A valine exposed on one helix of the target, a bacterial winged helix-turn-helix domain-containing protein, offered a nonpolar patch amid the charged and polar side chains of this site. The starting design was an 89-residue minibinder. The structures and binding outcomes here are all predictions, with no experimental measurements behind them.

Target sequence: PRPSEDEKEIIRIGQLEVNQLEHKVSVGGSEVVLTLKEYELLRKFLQHPGIVFSRDKLLNDIWGYEFSGETRTVDVHIRTLRQKLGEAGELIETIRGVGYRMAAVK

Starting binder: MSAEEVVEEFEDALFASKVLFPDYVEDFIYYGGRDVRAIRALARLIEEASEALRRGPSAGEARRLTRRLEEGVEVLRRVVARLYRRRRQ

In silico complex, binder last:
Amino acid sequence: PRPSEDEKEIIRIGQLEVNQLEHKVSVGGSEVVLTLKEYELLRKFLQHPGIVFSRDKLLNDIWGYEFSGETRTVDVHIRTLRQKLGEAGELIETIRGVGYRMAAVK
Amino acid sequence: MSAEEVVEEFEDALFASKVLFPDYVEDFIYYGGRDVRAIRALARLIEEASEALRRGPSAGEARRLTRRLEEGVEVLRRVVARLYRRRRQ
């Protein structure tokens, strides 16, 4: 039998829940409305817990290689994403001098 | 907060607004928004703030513009959030 698609559709870590089919994000049971870019950024982290992504890597992966914006664009989105996630924002860690990652714990 | 820190905070707020504005505009369009008043207001504010930065704003002006930028972004965020919720229901 093939793996359940429900496992791939919903990712949970701590109080954070993401339904990838519906593009729906909840923290502690309360829905959080993210922009499409914030959502893509969060999903990237959730797919690779514990992996540190540089600002350049995130910019290229989310905004594309042809995007002309500064890497500070990433910092702005991390800030707003953390703010919107409230206490769950602590799961997104700054690795000084390297980039950002999602903590592997709840 | 020192005058230098107030102006630095303003520069950061303006940069953030310029980065976030196209995201919200894209989402607004995606969710079928039609009332562009919040978009137009923020666009004009970003232009005003950009010009003020070029001239070298006073700390008072910088502080006022920072608040206006944050409010404008928040208004647009709420507009988009309402469209998103309507679309999902």
């Amino acid at each position: 039998p093939r793996p359940s698609e429900d496992e791939k559709e919903i990712i949970r870590i701590g109080q954070l829940e993401v339904n990838q089919l519906e593009h729906k994000v909840s923290v502690g049971g309360s829905e959080v409305v993210l922009t499409l870019k914030e959502y893509e950024l969060l999903r990237k982290f959730l797919q690779h817990p514990g992996i540190v992504f540089s600002r350049d890597k995130l910019l290229n992966d989310i905004w594309g290689y042809e995007f002309s914006g500064e890497t500070r664009t990433v910092d702005v989105h991390i800030r707003t994403l953390r703010q919107k996630l409230g206490e769950a924002g602590e799961l997104i860690e700054t690795i000084r001098g390297v980039g950002y990652r999602m903590a592997a714990v709840k | 907060m020192s005058a230098e820190e107030v102006v630095e905070e303003f520069e950061d707020a303006l940069f953030a607004s310029k980065v976030l504005f196209p995201d919200y505009v894209e989402d607004f369009i995606y969710y079928g928004g039609r009332d562009v008043r919040a978009i137009r207001a923020l666009a004009r504010l970003i232009e005003e703030a950009s010009e003020a930065l070029r001239r070298g704003p006073s700390a008072g002006e910088a502080r006022r513009l920072t608040r206006r930028l944050e409010e404008g972004v928040e208004v647009l965020r709420r507009v988009v959030a309402r469209l998103y919720r309507r679309r999902r229901q």

That valine, target V76, lay against F15, A16, V19 and L20 of the binder's first helix. Further along, binder D23, Y24 and D27 met the target around T35, H77 and K84, while the third helix reached target K84, V33, E31 and E22. Each variant was compared with its parent, the best design up to that point.

## Variant 1: D12W and D27M

Together, D12W and D27M likely favored complex formation. Binder D12 had only grazed target R72, whereas tryptophan rested against R72, D75 and V76. Methionine gave up D27's hydrogen bond to the target L36 backbone and lay along L34 and T35. Both changes replaced a charge with nonpolar surface, though their contributions could not be separated. Both were carried forward.

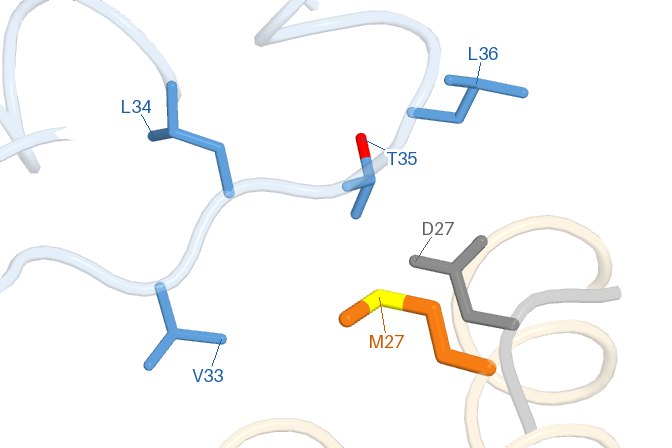
D27M beside target V33, L34, T35 and L36, with the old side chain gray, the new one orange and target residues blue. Throughout, dashed lines are the polar contacts of just the one model drawn; only those that persist from model to model count as bonds in the text.

## Variant 2: E11P

The predicted effect of E11P on binding was a large reduction. Binder E11 had formed a salt bridge with target R72, and the variant could not be placed reliably on the target. Proline removes the charge and lacks the backbone NH that a helix needs, so it may also have distorted the first helix.

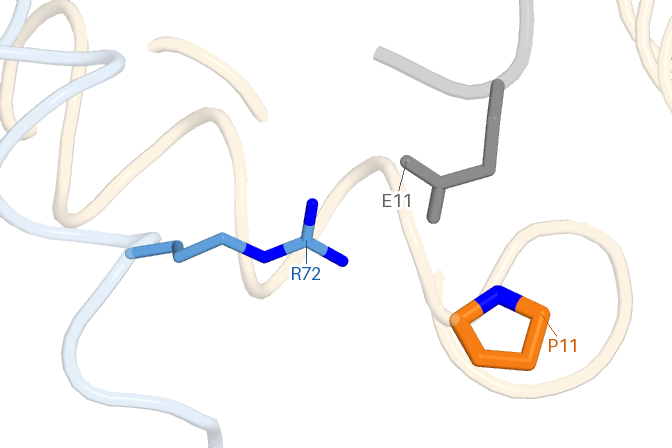
E11P near target R72, with the variant laid onto the earlier design's pose.

## Variant 3: W12I and M27Y

The W12I and M27Y changes seemed to hurt predicted binding badly. Isoleucine kept none of the tryptophan's contacts with target R72, D75 and V76. Tyrosine lay against target V33 and T35 and hydrogen-bonded to the L34 backbone. Lost coverage at binder position 12 or an awkward ring at 27 could have been responsible.

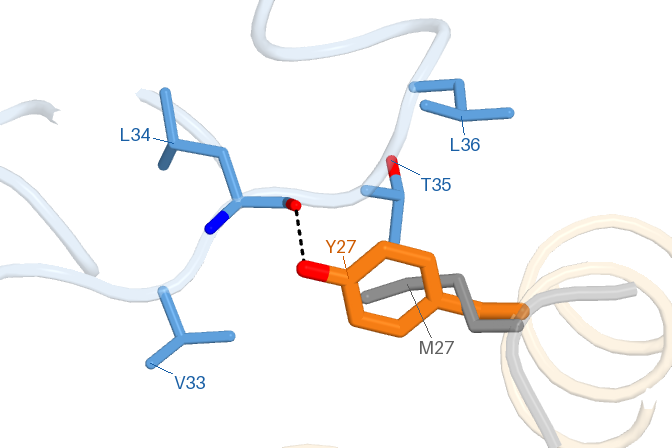
M27Y beside target V33, L34, T35 and L36.

## Variant 4: L20H and Y24H

Relative to the parent, the variant with L20H and Y24H was expected to bind worse. Binder H20 still touched target V76 and T80, but put a polar ring where leucine had been. H24 stayed on target T35 but lost the tyrosine's hydrogen bond to K84. Either change could account for the decline.

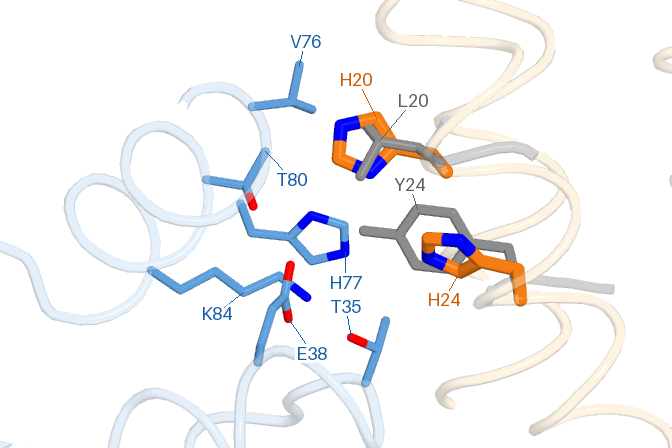
L20H and Y24H among target T35, V76, H77, T80 and K84.

## Variant 5: D23H

D23H likely disfavored complex formation. Binder D23 had sat against target T35 and hydrogen-bonded to H77. Histidine made only glancing contact with T35, K37, W63 and H77, suggesting that the larger ring could not settle where the short carboxylate had fitted.

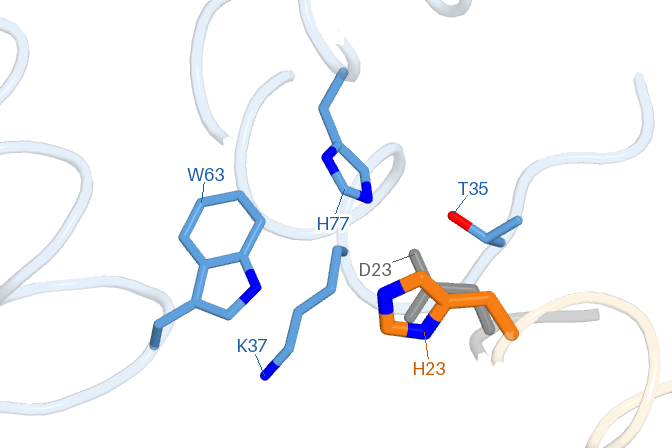
D23H among target T35, K37, W63 and H77.

## Variant 6: D23G and R85E

The combined effect of D23G and R85E on predicted binding was roughly neutral, and the parent was retained. Glycine lost the hydrogen bond to target H77, while binder L20 gained contact with that histidine. Binder R85 had only brushed target E31 and V33, and glutamate made no lasting contact. Unless R85E masked a cost, position 23 tolerated losing its side chain better than gaining a ring.

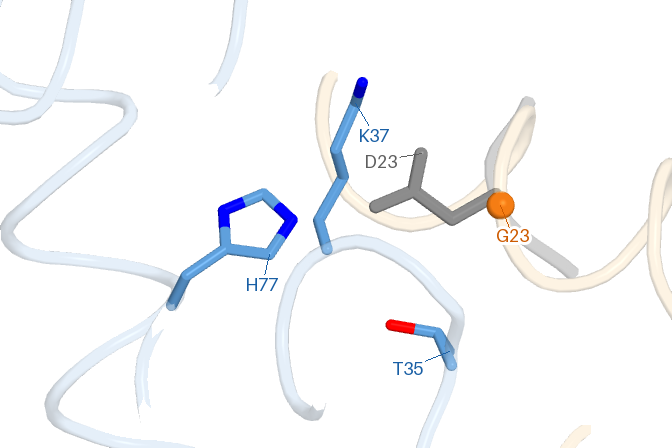
D23G near target T35, K37 and H77.

## Variant 7: M27K

The M27K change seemed to hurt modelled binding severely. Lysine stayed against target T35 but lost the methionine's contact with L34. The two side chains are similar in length, so the likely problem was a positive charge in a partly nonpolar spot, not far from target K37.

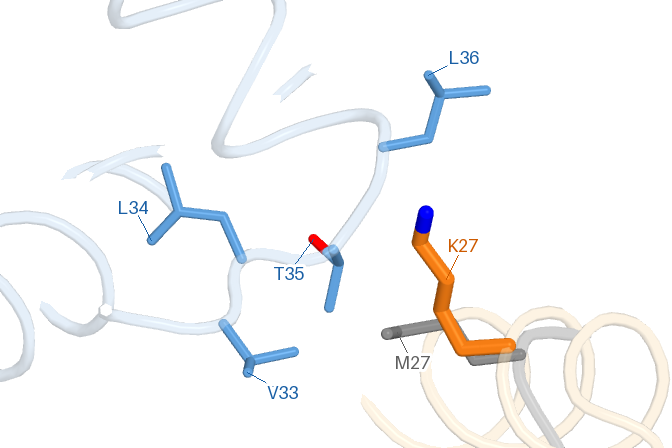
M27K beside target V33, L34, T35 and L36.

## Variant 8: W12D and V36P

With W12D and V36P, the variant was predicted to bind about as well as the parent, which stayed in place. Aspartate exchanged the tryptophan's packing on target R72, D75 and V76 for a salt bridge with R72. Binder position 36, in a loop, had no stable contact as either residue. Charge pairing may have substituted for packing. Since this restored the original D12, it also hinted that D27M had mattered more in variant 1, although V36P clouded the comparison.

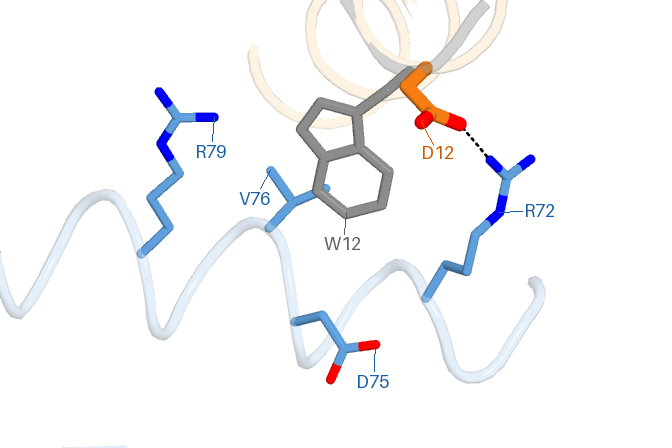
W12D near target R72, D75, V76 and R79.

## Variant 9: F15H and R85Y

F15H with R85Y likely disfavored complex formation, and strongly. Binder F15 had spanned target E70, R72, T73 and V76, but histidine kept only R72. Y85 gained packing on target E31 and V33 and a hydrogen bond to the E31 backbone. The loss of the phenyl ring's broad coverage was a plausible cause, though the tyrosine could not be ruled out.

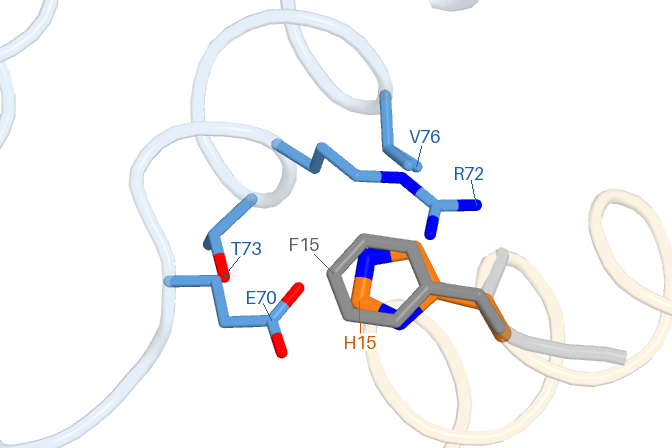
F15H near target E70, R72, T73 and V76.

## Variant 10: D23E

The computed effect of D23E on binding was a steep reduction. The aspartate had engaged target T35 and H77, whereas the glutamate variant had no dependable bound arrangement. The charge was unchanged and the side chain only one methylene longer. Together with the histidine and glycine variants, this suggested that binder position 23 had little room.

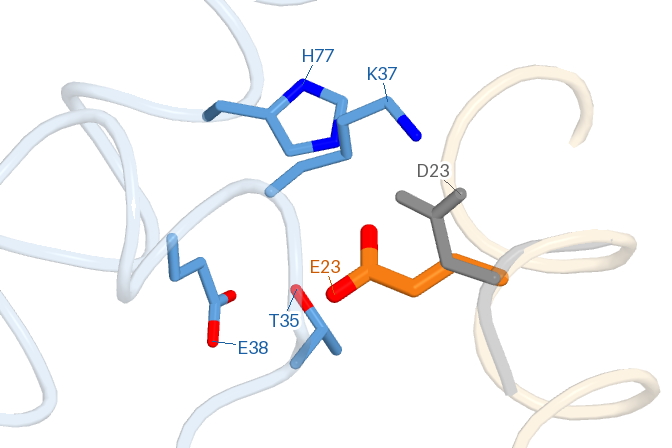
D23E near target T35, K37, E38 and H77, with the variant laid onto the earlier design's pose.

## Variant 11: R77N

The R77N change seemed to help predicted binding. Binder R77 had made only slight contact with target K84, another positive residue. Asparagine hydrogen-bonded to that lysine, probably turning an unfavorable neighbor into a partner. Binder L20 also gained contact with target H77, and binder R85 with target V33. N77 joined W12 and M27 in the new parent.

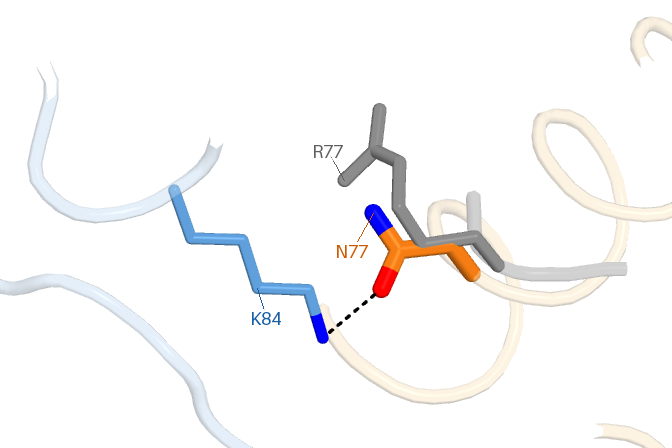
R77N beside target K84.

## Variant 12: L20F

Relative to the parent, L20F was expected to bind far worse. Phenylalanine touched the same target residues as leucine: V76, H77 and T80. However, binder V19 lost target T73 and V76, and binder M27 lost target L34. The larger ring may have propped the helix away from the surface.

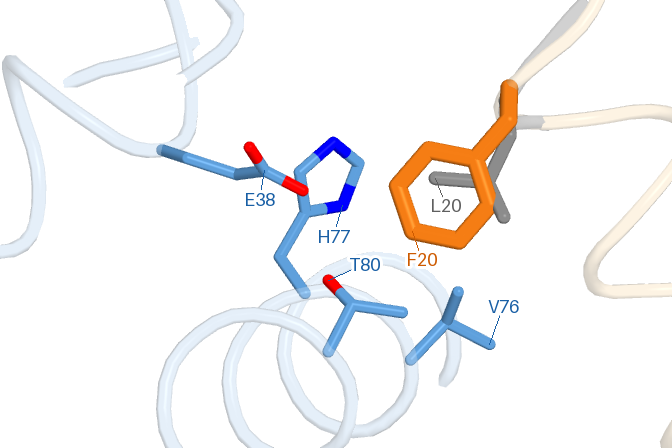
L20F among target E38, V76, H77 and T80.

## Variant 13: E11Y

E11Y likely disfavored complex formation. Tyrosine merely skimmed target R72, where glutamate had made a salt bridge, and binder F15 lost contact with target T73. As tyrosine is compatible with a helix, this pointed to a useful role for the negative charge at binder position 11.

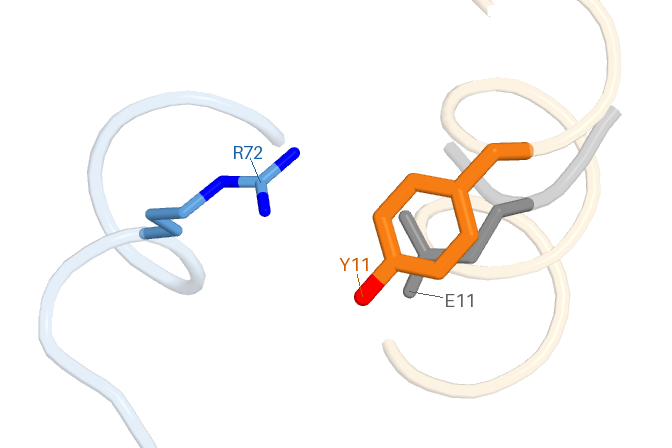
E11Y beside target R72.

## Variant 14: F15T

The effect of F15T on modelled binding was a reduction. Threonine kept target E70 and R72 and added a hydrogen bond to R72, but no longer reached T73 or V76. Binder V19 picked up target E70, while binder E11 lost its salt bridge. A small polar side chain apparently could not replace the ring's coverage, consistent with variant 9.

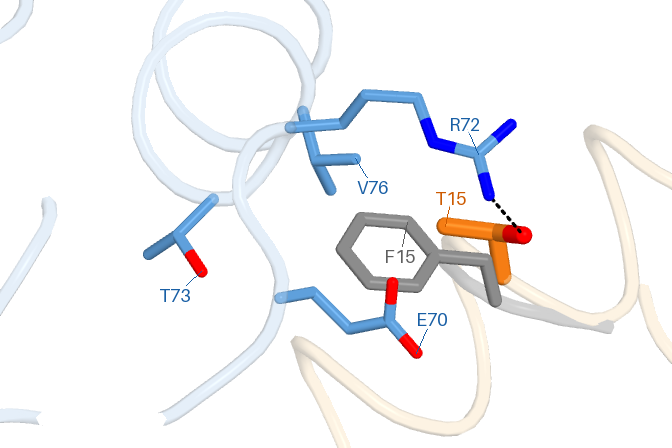
F15T near target E70, R72, T73 and V76.

## Variant 15: W12Y

The W12Y change seemed to do little to predicted binding and was not adopted. Tyrosine kept contact with target V76 but let go of R72 and D75. In the third helix, binder Y84 gained packing on target E31 and binder R85 lost V33. The tryptophan's extra reach apparently counted for little.

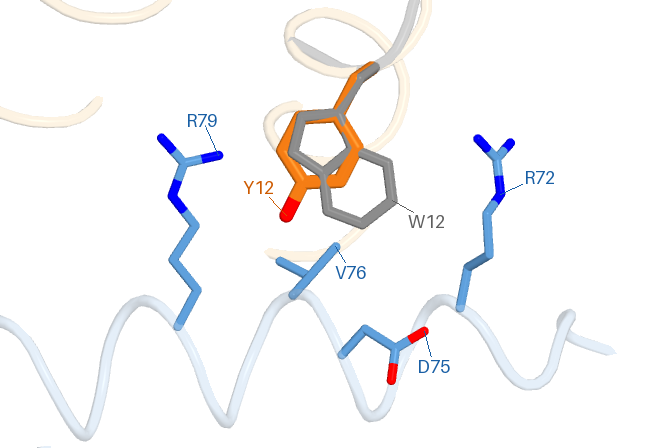
W12Y near target R72, D75, V76 and R79.

## Variant 16: M27T

Relative to the parent, M27T was predicted to bind better, and it was kept. Threonine gave up target L34, stayed on T35 and hydrogen-bonded to the L36 backbone. Binder D23 gained hydrogen bonds to target T35 and the K37 backbone, along with packing on K37. At the helix's other end, binder E11, W12 and F15 lost contact with target R72, D75 and T73, respectively.

The shorter side chain may have let the helix settle closer to the T35 loop. The original D27 had also bonded to the L36 backbone, so threonine's advantage may have lain in doing so without a charge.

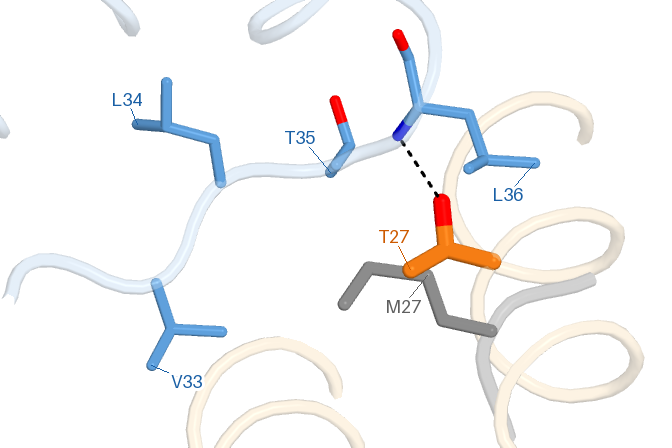
M27T beside target V33, L34, T35 and L36.

## The resulting design

Variant 16 was the best overall, differing from the start by D12W, D27T and R77N. It was predicted to bind far better than the starting design, with a confidently modelled interface.

Final binder: MSAEEVVEEFEWALFASKVLFPDYVETFIYYGGRDVRAIRALARLIEEASEALRRGPSAGEARRLTRRLEEGVEVLNRVVARLYRRRRQ

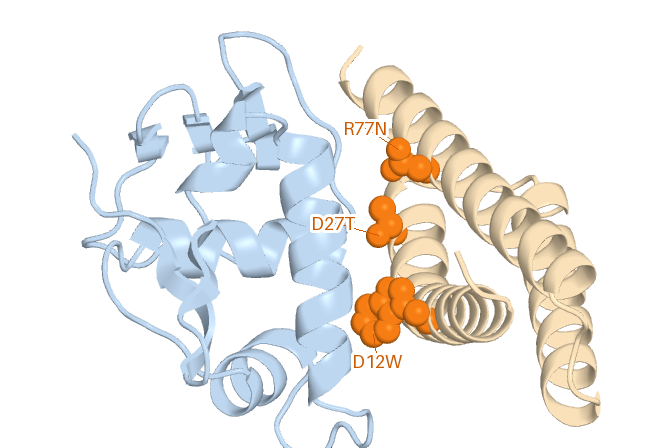
The final complex, with the target pale blue, the binder pale orange and side chains that differ from the start as orange spheres.

## What the target wants

The predictions favored a close-fitting nonpolar helix face over target V76, with a broad ring at binder position 15, leucine at 20, and A16 and V19 alongside. Position 12 was more forgiving, accepting tryptophan, tyrosine or, in a paired change, aspartate. Glutamate was preferred at 11, near target R72, although its salt bridge was absent from the final model.

Along target T35 to K37, the models favored short polar side chains able to reach the backbone: aspartate at binder position 23 and threonine at 27. Target K84 was suited by neutral hydrogen-bond partners, binder Y24 and N77. Binder E26 paired with target K37, Y30 covered L36, and A81, Y84 and R88 held the patch formed by V33, E31 and E22, though none of these binder positions was varied.

The predictions argued against proline in the first helix, extra bulk at binder positions 20 or 23, a small polar residue at 15, and positive charge at 27 or facing target K84. A new hydrogen bond was not enough by itself, and the favored side chains tended to leave their neighbors well seated too.